# Substitutions in a minibinder against dynactin subunit 5

The target is dynactin subunit 5 from Debaryomycetaceae.

Target sequence: MADWIETSSGNRISRSAHISGSDRIVINGNATIHPGVQIHGDVQLLANKSSTDTTTATLGKFCYLRPNCQIIPPVLQECSDSDSTTYHGPVTIGAYTIIGSNTVVKSANVGNRVLIEDDCVLENLSIIYECCVIRKGTVVPPKTIIPPYSEVSGVPGKDFRISSLNSCYKRLIEIEAKELQILGS

Starting binder: SSPSLEALRLIRELFSYPPGKEARAGAEGLLDVFPGEARAETLIRLMLEEMDRVIREQDAAREIAN

This is the structural model for those sequences.
């Protein structure tokens, strides 16, 4: 019995992934979702009178989600005594983005061509612009904005550091994302 | 693991250094690490071309500033 779902748009999704609210998740093609990945797509969105869009999570083309990473739409309004519901905003993850094993994403947005290594935590409402590398074990603080072409490492209050990347990284990350899809690894 | 993915990983570490003749020479040396691996060689050459482009852009910008 095959352990993978293959869609007409080229996505490969492990049957061992935990994807809730799948009718509210957009995957733009040629993505890979490994075993144990969680996508929390059934969260309650904060209401907007002018919007009929129920989408909670969007993955750009060629996204590669390694085992046991978690995609959690950011919290906008926590529950209270008068309303037991926690309200969220949607999460968008850009094209050619690679997310390492065990990494937790609570960002509002992760740009195109972002390499997030293993064991990272991107805290609530963080924003990661395009062509960044988030090194293994990094914690990005809540509401932190990481500019394009940044290398981020470390943990706040200990060794947190941001430095710049050269423009080669745009091409390098895109090529790596495509190669991962070809090899299925 | 795949030779092509390993080549890309090694290139990524070399590109963490500022673009220049030393980083380029290191990346070109990777062609000797993957002999007979056509896909890996193709990817290494593509990234060498990209580094050469960035070096030329840096050199041109330096000349204008002077």
């Amino acid at each position: 019995m095959a352990d993978w779902i293959e869609t007409s748009s080229g996505n490969r999704i492990s049957r061992s992934a935990h994807i809730s609210g799948s009718d509210r998740i957009v995957i733009n093609g040629n993505a890979t979702i490994h075993p144990g990945v969680q996508i929390h797509g059934d969260v309650q969105l904060l209401a907007n009178k002018s919007s009929t869009d129920t989408t909670t999570a969007t993955l750009g083309k060629f996204c590669y989600l390694r085992p046991n990473c978690q995609i959690i739409p950011p919290v906008l309004q926590e529950c209270s005594d008068s309303d037991s519901t926690t309200y969220h905003g949607p999460v968008t993850i850009g094209a050619y983005t690679i997310i390492g094993s065990n990494t937790v994403v609570k960002s509002a947005n992760v740009g195109n061509r972002v390499l997030i290594e293993d064991d990272c935590v991107l805290e609530n409402l963080s924003i990661i612009y395009e062509c960044c590398v988030i090194r293994k074990g990094t914690v990005v603080p809540p509401k932190t904005i990481i500019p394009p072409y940044s290398e981020v490492s470390g943990v706040p209050g200990k060794d947190f550091r941001i430095s710049s990347l050269n423009s080669c990284y745009k091409r390098l990350i895109e090529i790596e994302a495509k190669e991962l899809q070809i090899l299925g690894s | 693991s795949s030779p092509s993915l390993e080549a890309l990983r090694l290139i990524r570490e070399l590109f963490s250094y500022p673009p220049g003749k030393e980083a380029r020479a290191g990346a070109e040396g990777l062609l000797d690490v993957f002999p007979g691996e056509a896909r890996a060689e193709t990817l290494i050459r593509l990234m060498l071309e990209e580094m050469d482009r960035v070096i030329r852009e840096q050199d041109a910008a330096r000349e204008i500033a002077n």

Every structure and binding outcome here is computed; none is measured.

## S4→K/L5→I

Q: Is binding to the target diminished in the S4→K/L5→I mutant, altered early in the binder's helix 1?

A: Yes, predicted binding is greatly diminished. In the starting binder, S4 hydrogen-bonds to target E179, and L5 rests against target E179, L180 and L183. The mutant cannot be placed reliably on the target. Losing the serine hydroxyl or reshaping the leucine could each spoil the fit, but their effects are not separated here. The start remains the running best.

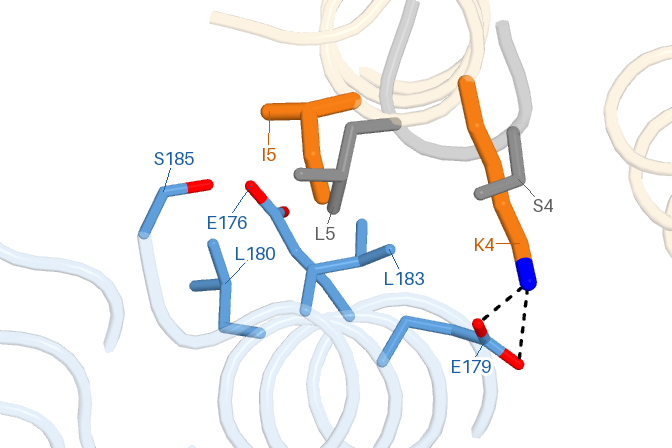
S4→K/L5→I near target E179, L180 and L183, with old side chains gray, new ones orange and target residues blue. These views use one predicted model apiece and draw its polar contacts as dashes; the text follows the consensus of the predictions, so the two can differ.

## E50→D

Q: What does E50→D, in helix 3, mean for target engagement?

A: Engagement is predicted to be far weaker. Binder E50 lies against target C168 and R171, whereas the mutant has no dependable binding arrangement. Aspartate keeps the charge but is one carbon shorter, so glutamate's reach or its greater preference for helices probably matters. E50 stays.

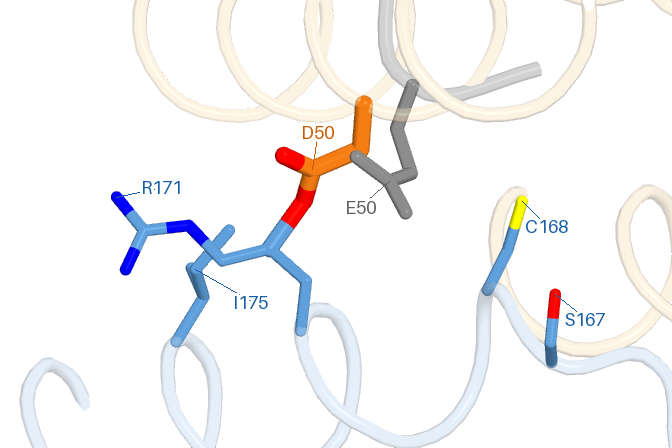
E50→D with target C168, R171 and I175.

## F15→L

Q: What does F15→L, in helix 1, do to binding?

A: It enhances predicted binding. Binder F15 contacts target C168 and Y169 and makes a backbone hydrogen bond to target N166. Leucine nestles against all three, without that bond. Binder L8 gains contact with target L172, binder L43 with target I175, and binder S16 gains a hydrogen bond to target Y169, while binder P19 leaves target N166. The smaller side chain may let the helices settle more snugly. This mutant becomes the running best.

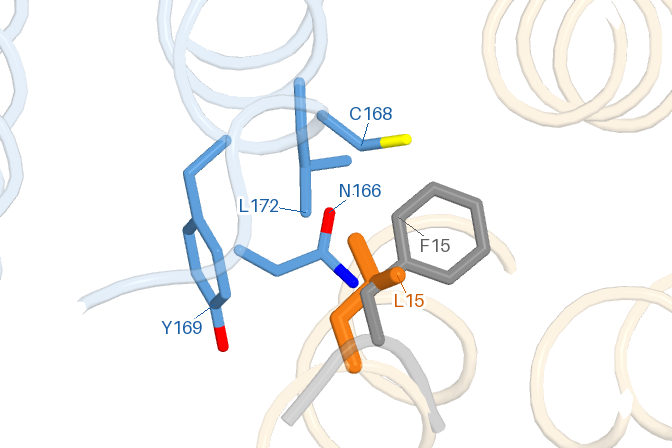
F15→L with target N166, C168 and Y169.

## L8→N

Q: Would ordering L8→N, in helix 1, give me a better binder than I have now?

A: No, the prediction is a much worse binder. Binder L8 sits among target L172, I175, E176 and E179, while asparagine only grazes the first three. Binder L15 also loses target N166, and binder S16 loses a hydrogen bond to target Y169. A polar amide seems a poor cover for this partly hydrophobic patch, so L8 stays.

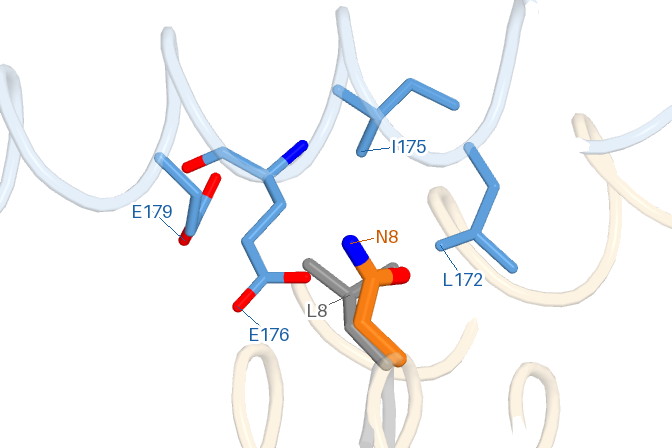
L8→N with target L172, I175, E176 and E179.

## L8→R

Q: Does L8→R, at the same position, diminish binding?

A: Yes, modelled binding drops sharply. The mutant yields no trustworthy complex. Arginine might seem a partner for target E176 or E179, but leucine here also covers target L172 and I175. As with asparagine, the likely problem is a polar group where a nonpolar one fits. Leucine is retained.

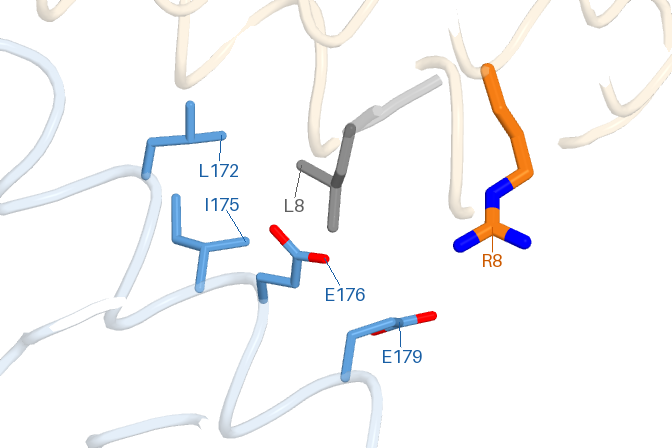
L8→R laid onto the earlier design's pose, with target L172, I175, E176 and E179.

## L15→R

Q: What consequence would you predict for target engagement from L15→R in helix 1?

A: Much weaker engagement is expected. Binder L15 fits against target N166, C168 and Y169, and with arginine the binder's placement becomes uncertain. A long, charged side chain is probably costly to bury against cysteine and an aromatic ring. The running best keeps L15.

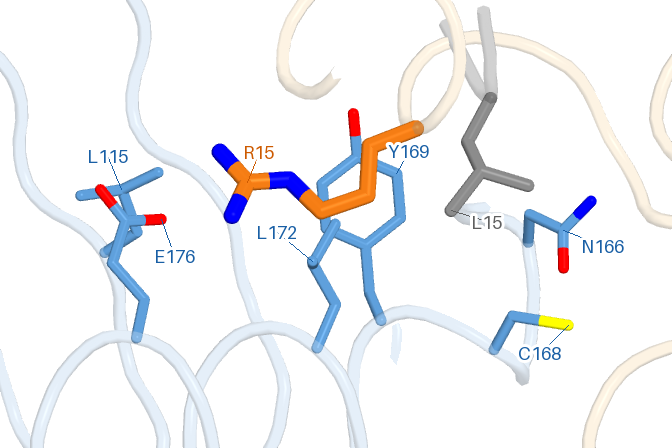
L15→R superimposed on the earlier design's pose, with target N166, C168 and Y169.

## Y17→R/L43→V

Q: How does Y17→R/L43→V, changing a binder loop and helix 3, affect binding?

A: It enhances computed binding. Neither residue at binder position 17 holds a steady target contact. Binder L43 touches target I175 and E179, and valine keeps only I175. Binder L8 loses target L172, binder S16 loses a hydrogen bond to target Y169, and binder R39 retains only its salt bridge to target E179. These losses do not explain the gain, and neither substitution can be credited alone. Both enter the running best.

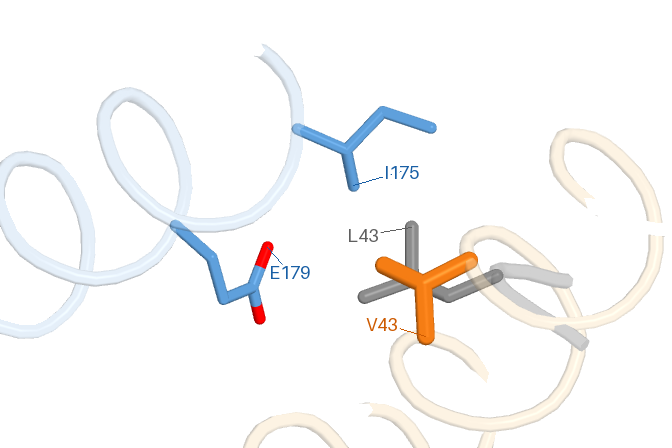
L43→V with target I175 and E179.

## R45→S/L46→M

Q: Would I get a better binder by ordering R45→S/L46→M, both in helix 3?

A: No, a far worse one is predicted. Binder R45 has no lasting target contact, while binder L46 leans on target I175. The mutant's position on the target is too uncertain to read new contacts. Serine might destabilize the helix, or methionine might disturb the packing; this pair alone cannot say. Neither is kept.

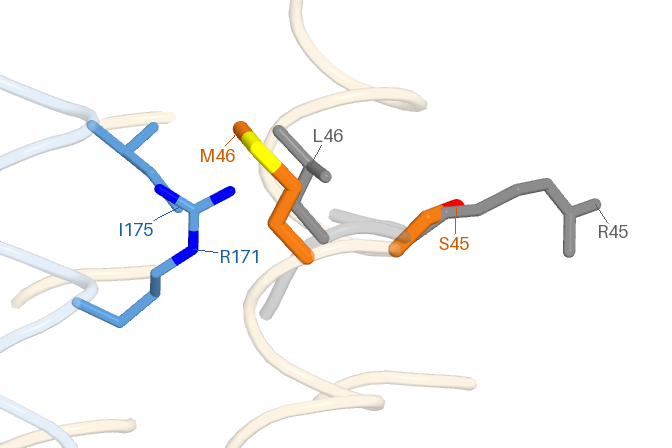
R45→S/L46→M laid onto the earlier design's pose, with target R171 and I175.

## S4→T

Q: Is binding diminished by S4→T in helix 1?

A: Yes, it is predicted to be diminished. Threonine still touches target E179 but lacks serine's hydrogen bond to it, and binder L15 loses contact with target N166. Both side chains carry a hydroxyl, so the extra methyl group may turn it away from the carboxylate. S4 stays.

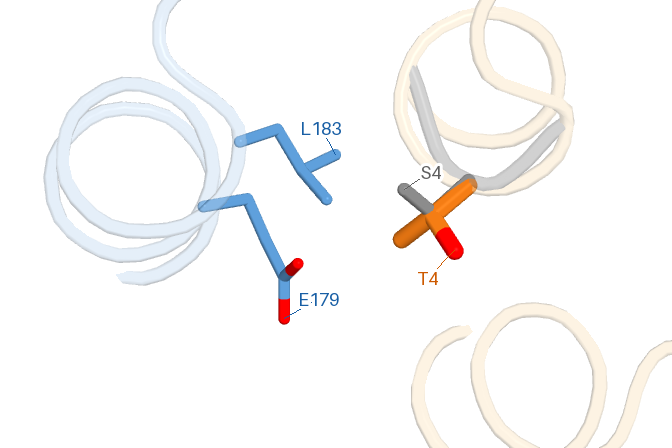
S4→T with target E179 and L183.

## L15→F/R39→G

Q: What should happen to target engagement with L15→F/R39→G, in helices 1 and 3?

A: Modelled engagement is far weaker. In the running best, L15 meets target N166, C168 and Y169, and R39 forms a salt bridge with target E179. No reliable complex emerges for the mutant. It restores the previously less favored phenylalanine, while glycine removes a charge and may loosen helix 3. Both could contribute, and neither is carried forward.

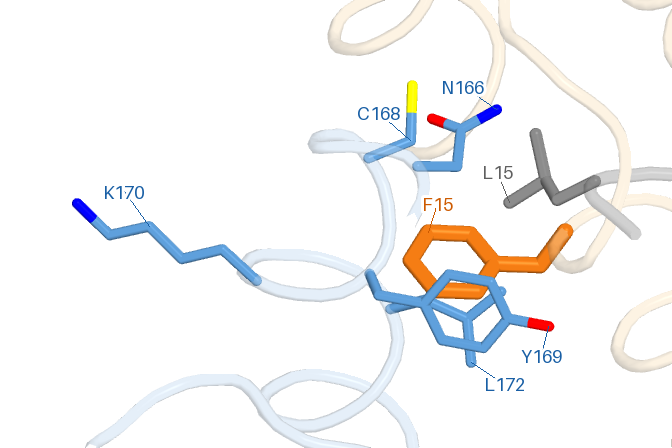
L15→F superimposed on the earlier design's pose, with target N166, C168 and Y169.

## L46→M

Q: What does L46→M alone do to binding?

A: It leaves predicted binding about the same. Methionine lies against target I175 as leucine does, so either hydrophobic side chain appears to serve. The large loss with R45→S/L46→M therefore points to R45→S, alone or in combination, even though binder R45 has no steady target contact. The running best keeps L46.

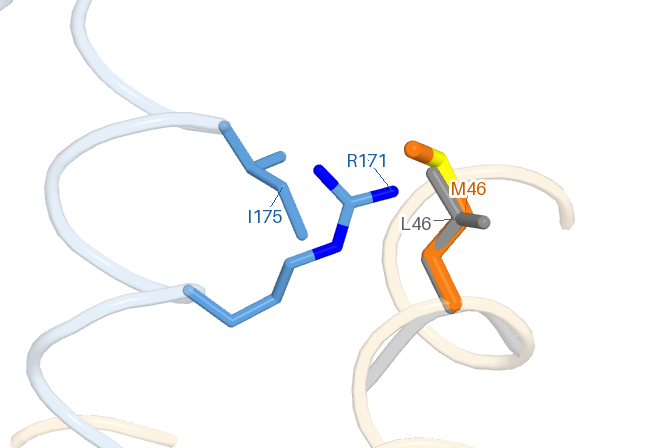
L46→M with target R171 and I175.

## R39→A

Q: Would ordering R39→A, in helix 3, improve on my present binder?

A: No, it is expected to be a worse binder. Alanine cannot make arginine's salt bridge to target E179. Binder V43 picks up contact with that glutamate, but binder S4 and L5 lose their packing against it. The arginine may thus help hold the glutamate where helix 1 can use it. R39 stays.

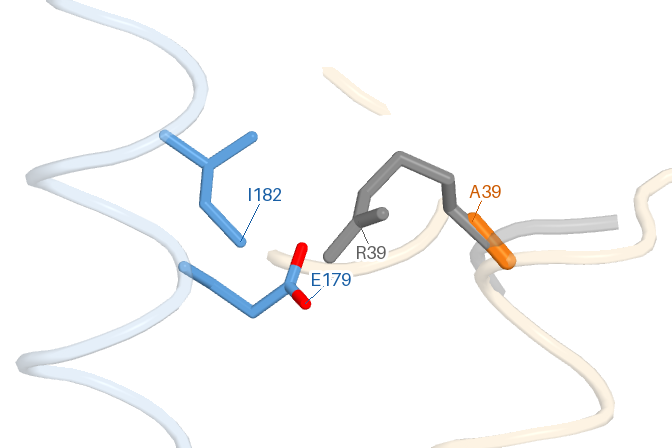
R39→A with target E179 and I182.

## G20→L

Q: Is binding diminished in the G20→L mutant, altered at the start of helix 2?

A: No, predicted binding is enhanced. Glycine has no steady target contact, whereas leucine reaches target C168. Binder L15 trades its packing against target N166 for a backbone hydrogen bond, and binder I11 eases away from target L172. Extra nonpolar cover for the cysteine plausibly accounts for the gain. L20 joins the running best.

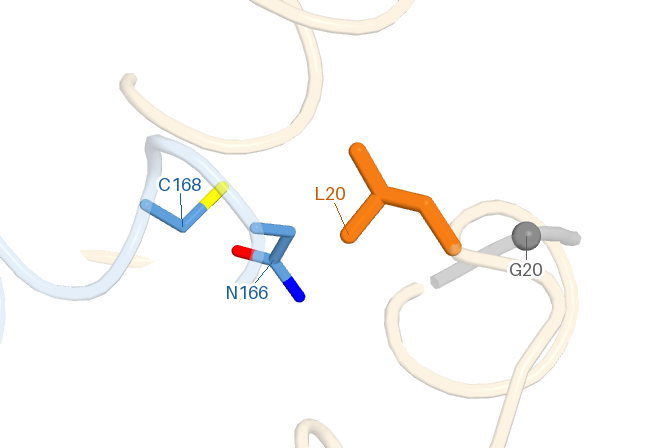
G20→L with target N166 and C168.

## I11→Y/L15→Y

Q: What do you predict for target engagement with I11→Y/L15→Y, both in helix 1?

A: Far weaker engagement is predicted. Binder I11 only brushes target L172, and Y11 gains fuller contact with target Y169 and L172. Binder Y15, however, loses leucine's contacts with target N166, C168 and Y169. Binder R12 also loses its backbone hydrogen bond to target Y169, and binder M47 leaves target I175. Two large rings a helical turn apart may crowd this face. Neither is kept.

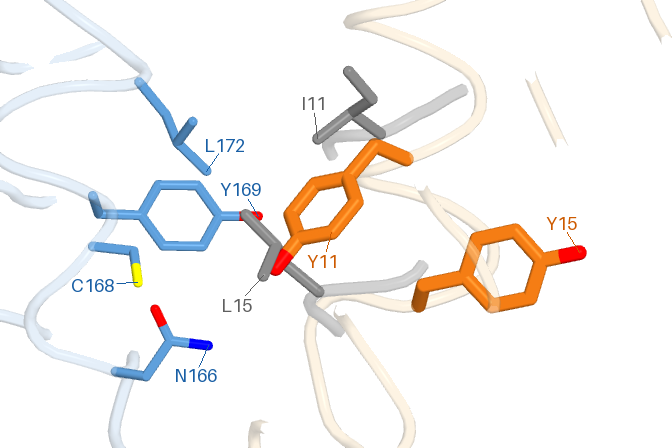
I11→Y/L15→Y with target N166, C168, Y169 and L172.

## L20→E

Q: How does L20→E, in helix 2, change binding?

A: It impairs modelled binding. Glutamate gives up leucine's contact with target C168 and instead touches and hydrogen-bonds to target N166. Binder L15 loses its backbone bond to that asparagine, while binder I11 regains target L172. The new polar contact apparently does not repay these losses, so L20 stays.

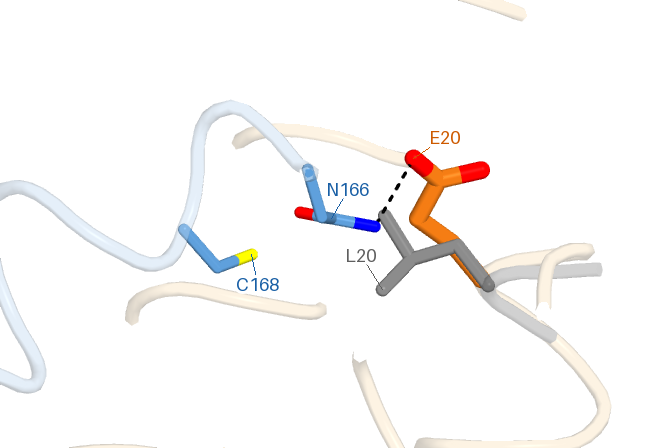
L20→E with target N166 and C168.

## A25→V/E57→A

Q: If I order A25→V/E57→A, in helices 2 and 3, will I have a better binder?

A: No, the prediction is a roughly equivalent binder. Neither position steadily touches the target before or after, which probably explains why added bulk at one and lost charge at the other have little net effect. The running best is unchanged.

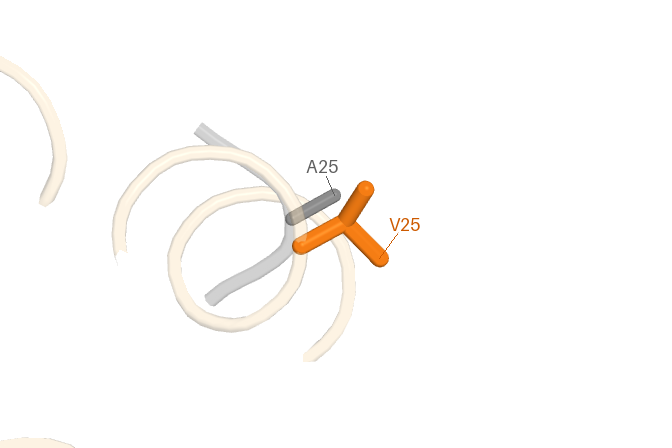
A25→V, with no target residue close enough to be drawn.

## L5→H/R39→D

Q: Does L5→H/R39→D, in helices 1 and 3, diminish binding?

A: Yes, computed binding falls steeply. Histidine keeps leucine's contacts with target L180 and L183 but not E179, and aspartate loses the salt bridge to target E179. Binder V43 gains packing against that glutamate as binder S4 loses it. Farther away, binder R12 no longer lies against target Y169, and binder L15 loses its backbone bond to target N166. Charge reversal is a plausible cause, given R39→A, but histidine's share is unknown. Both are set aside.

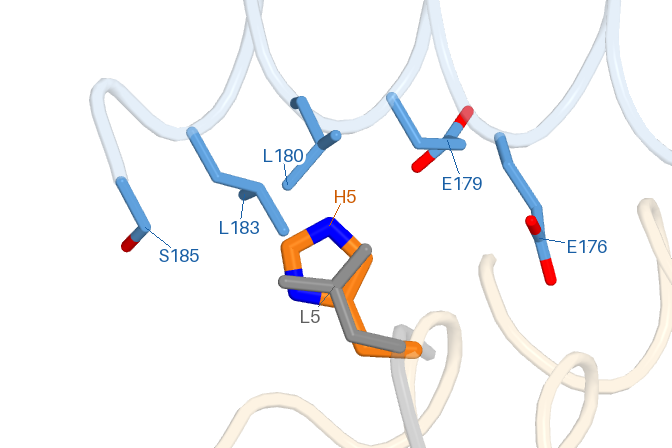
L5→H with target E179, L180 and L183.

## E63→G

Q: What follows for target engagement from E63→G, near the end of helix 3?

A: Essentially no change is expected. Neither glutamate nor glycine makes steady target contact here, and any fraying that glycine causes so near the binder's terminus probably spares the interface. E63 stays.

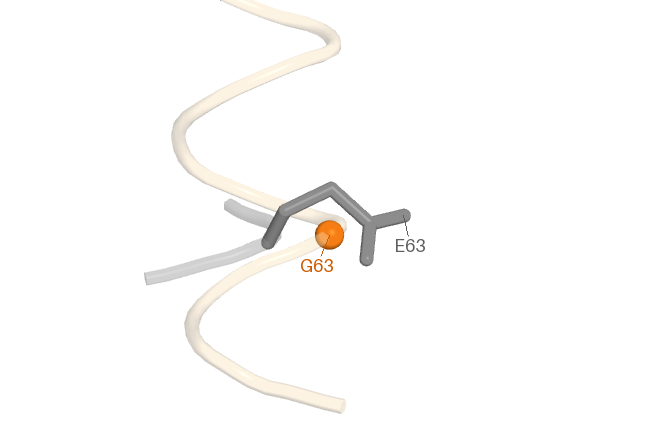
E63→G, with no target residue near enough to show.

## F15→L/Y17→R/G20→L/L43→V

The overall best design carries these four substitutions and is predicted to bind far better than the start, with a confidently modelled interface.

Its sequence: SSPSLEALRLIRELLSRPPLKEARAGAEGLLDVFPGEARAETVIRLMLEEMDRVIREQDAAREIAN

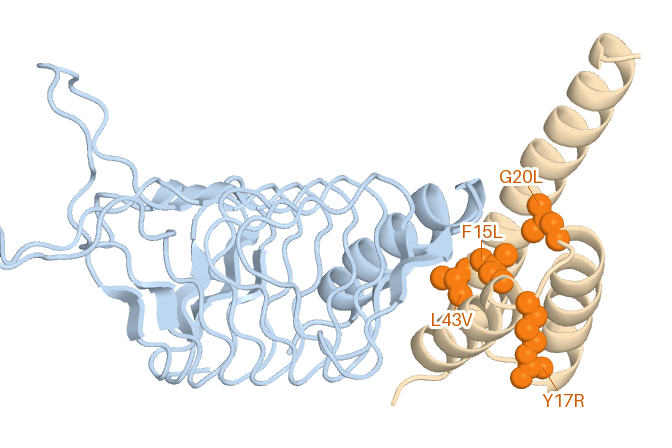
The whole final complex, with the target pale blue, the binder pale orange and the side chains that differ from the start as orange spheres.

## What this target wants from a binder

The predictions favor a binder that covers the nonpolar side chains along the target's helical stretch from C168 to L183 and gives the neighboring glutamates polar partners. On binder helix 1, L5 covers target L180 and L183, L8 covers target I175, and L15 covers target C168 and Y169. Leucine is the preferred residue among those tried at binder positions 8, 15 and 20, the last adding contact with target C168. From helix 3, binder V43, L46 and M47 gather around target I175, with methionine equally acceptable at 46, while binder V54 touches target C168.

The favored polar contacts are particular about shape and charge. Target E179 takes a hydrogen bond from binder S4 and a salt bridge from binder R39, and binder E50 suits target C168 and R171 far better than aspartate does. Binder R12 pairs with target E176 and lies against target L115, Y169 and L172, although no mutant tests it.

The predictions disfavor asparagine or arginine at binder position 8, arginine or phenylalanine at 15, tyrosines at 11 and 15 together, glutamate at 20, and removal of R39. They also argue against assuming that conservative substitutions such as S4→T and E50→D are harmless. Away from the interface, binder positions 25, 57 and 63 tolerate the changes tried, but binder R45 is probably best left in place.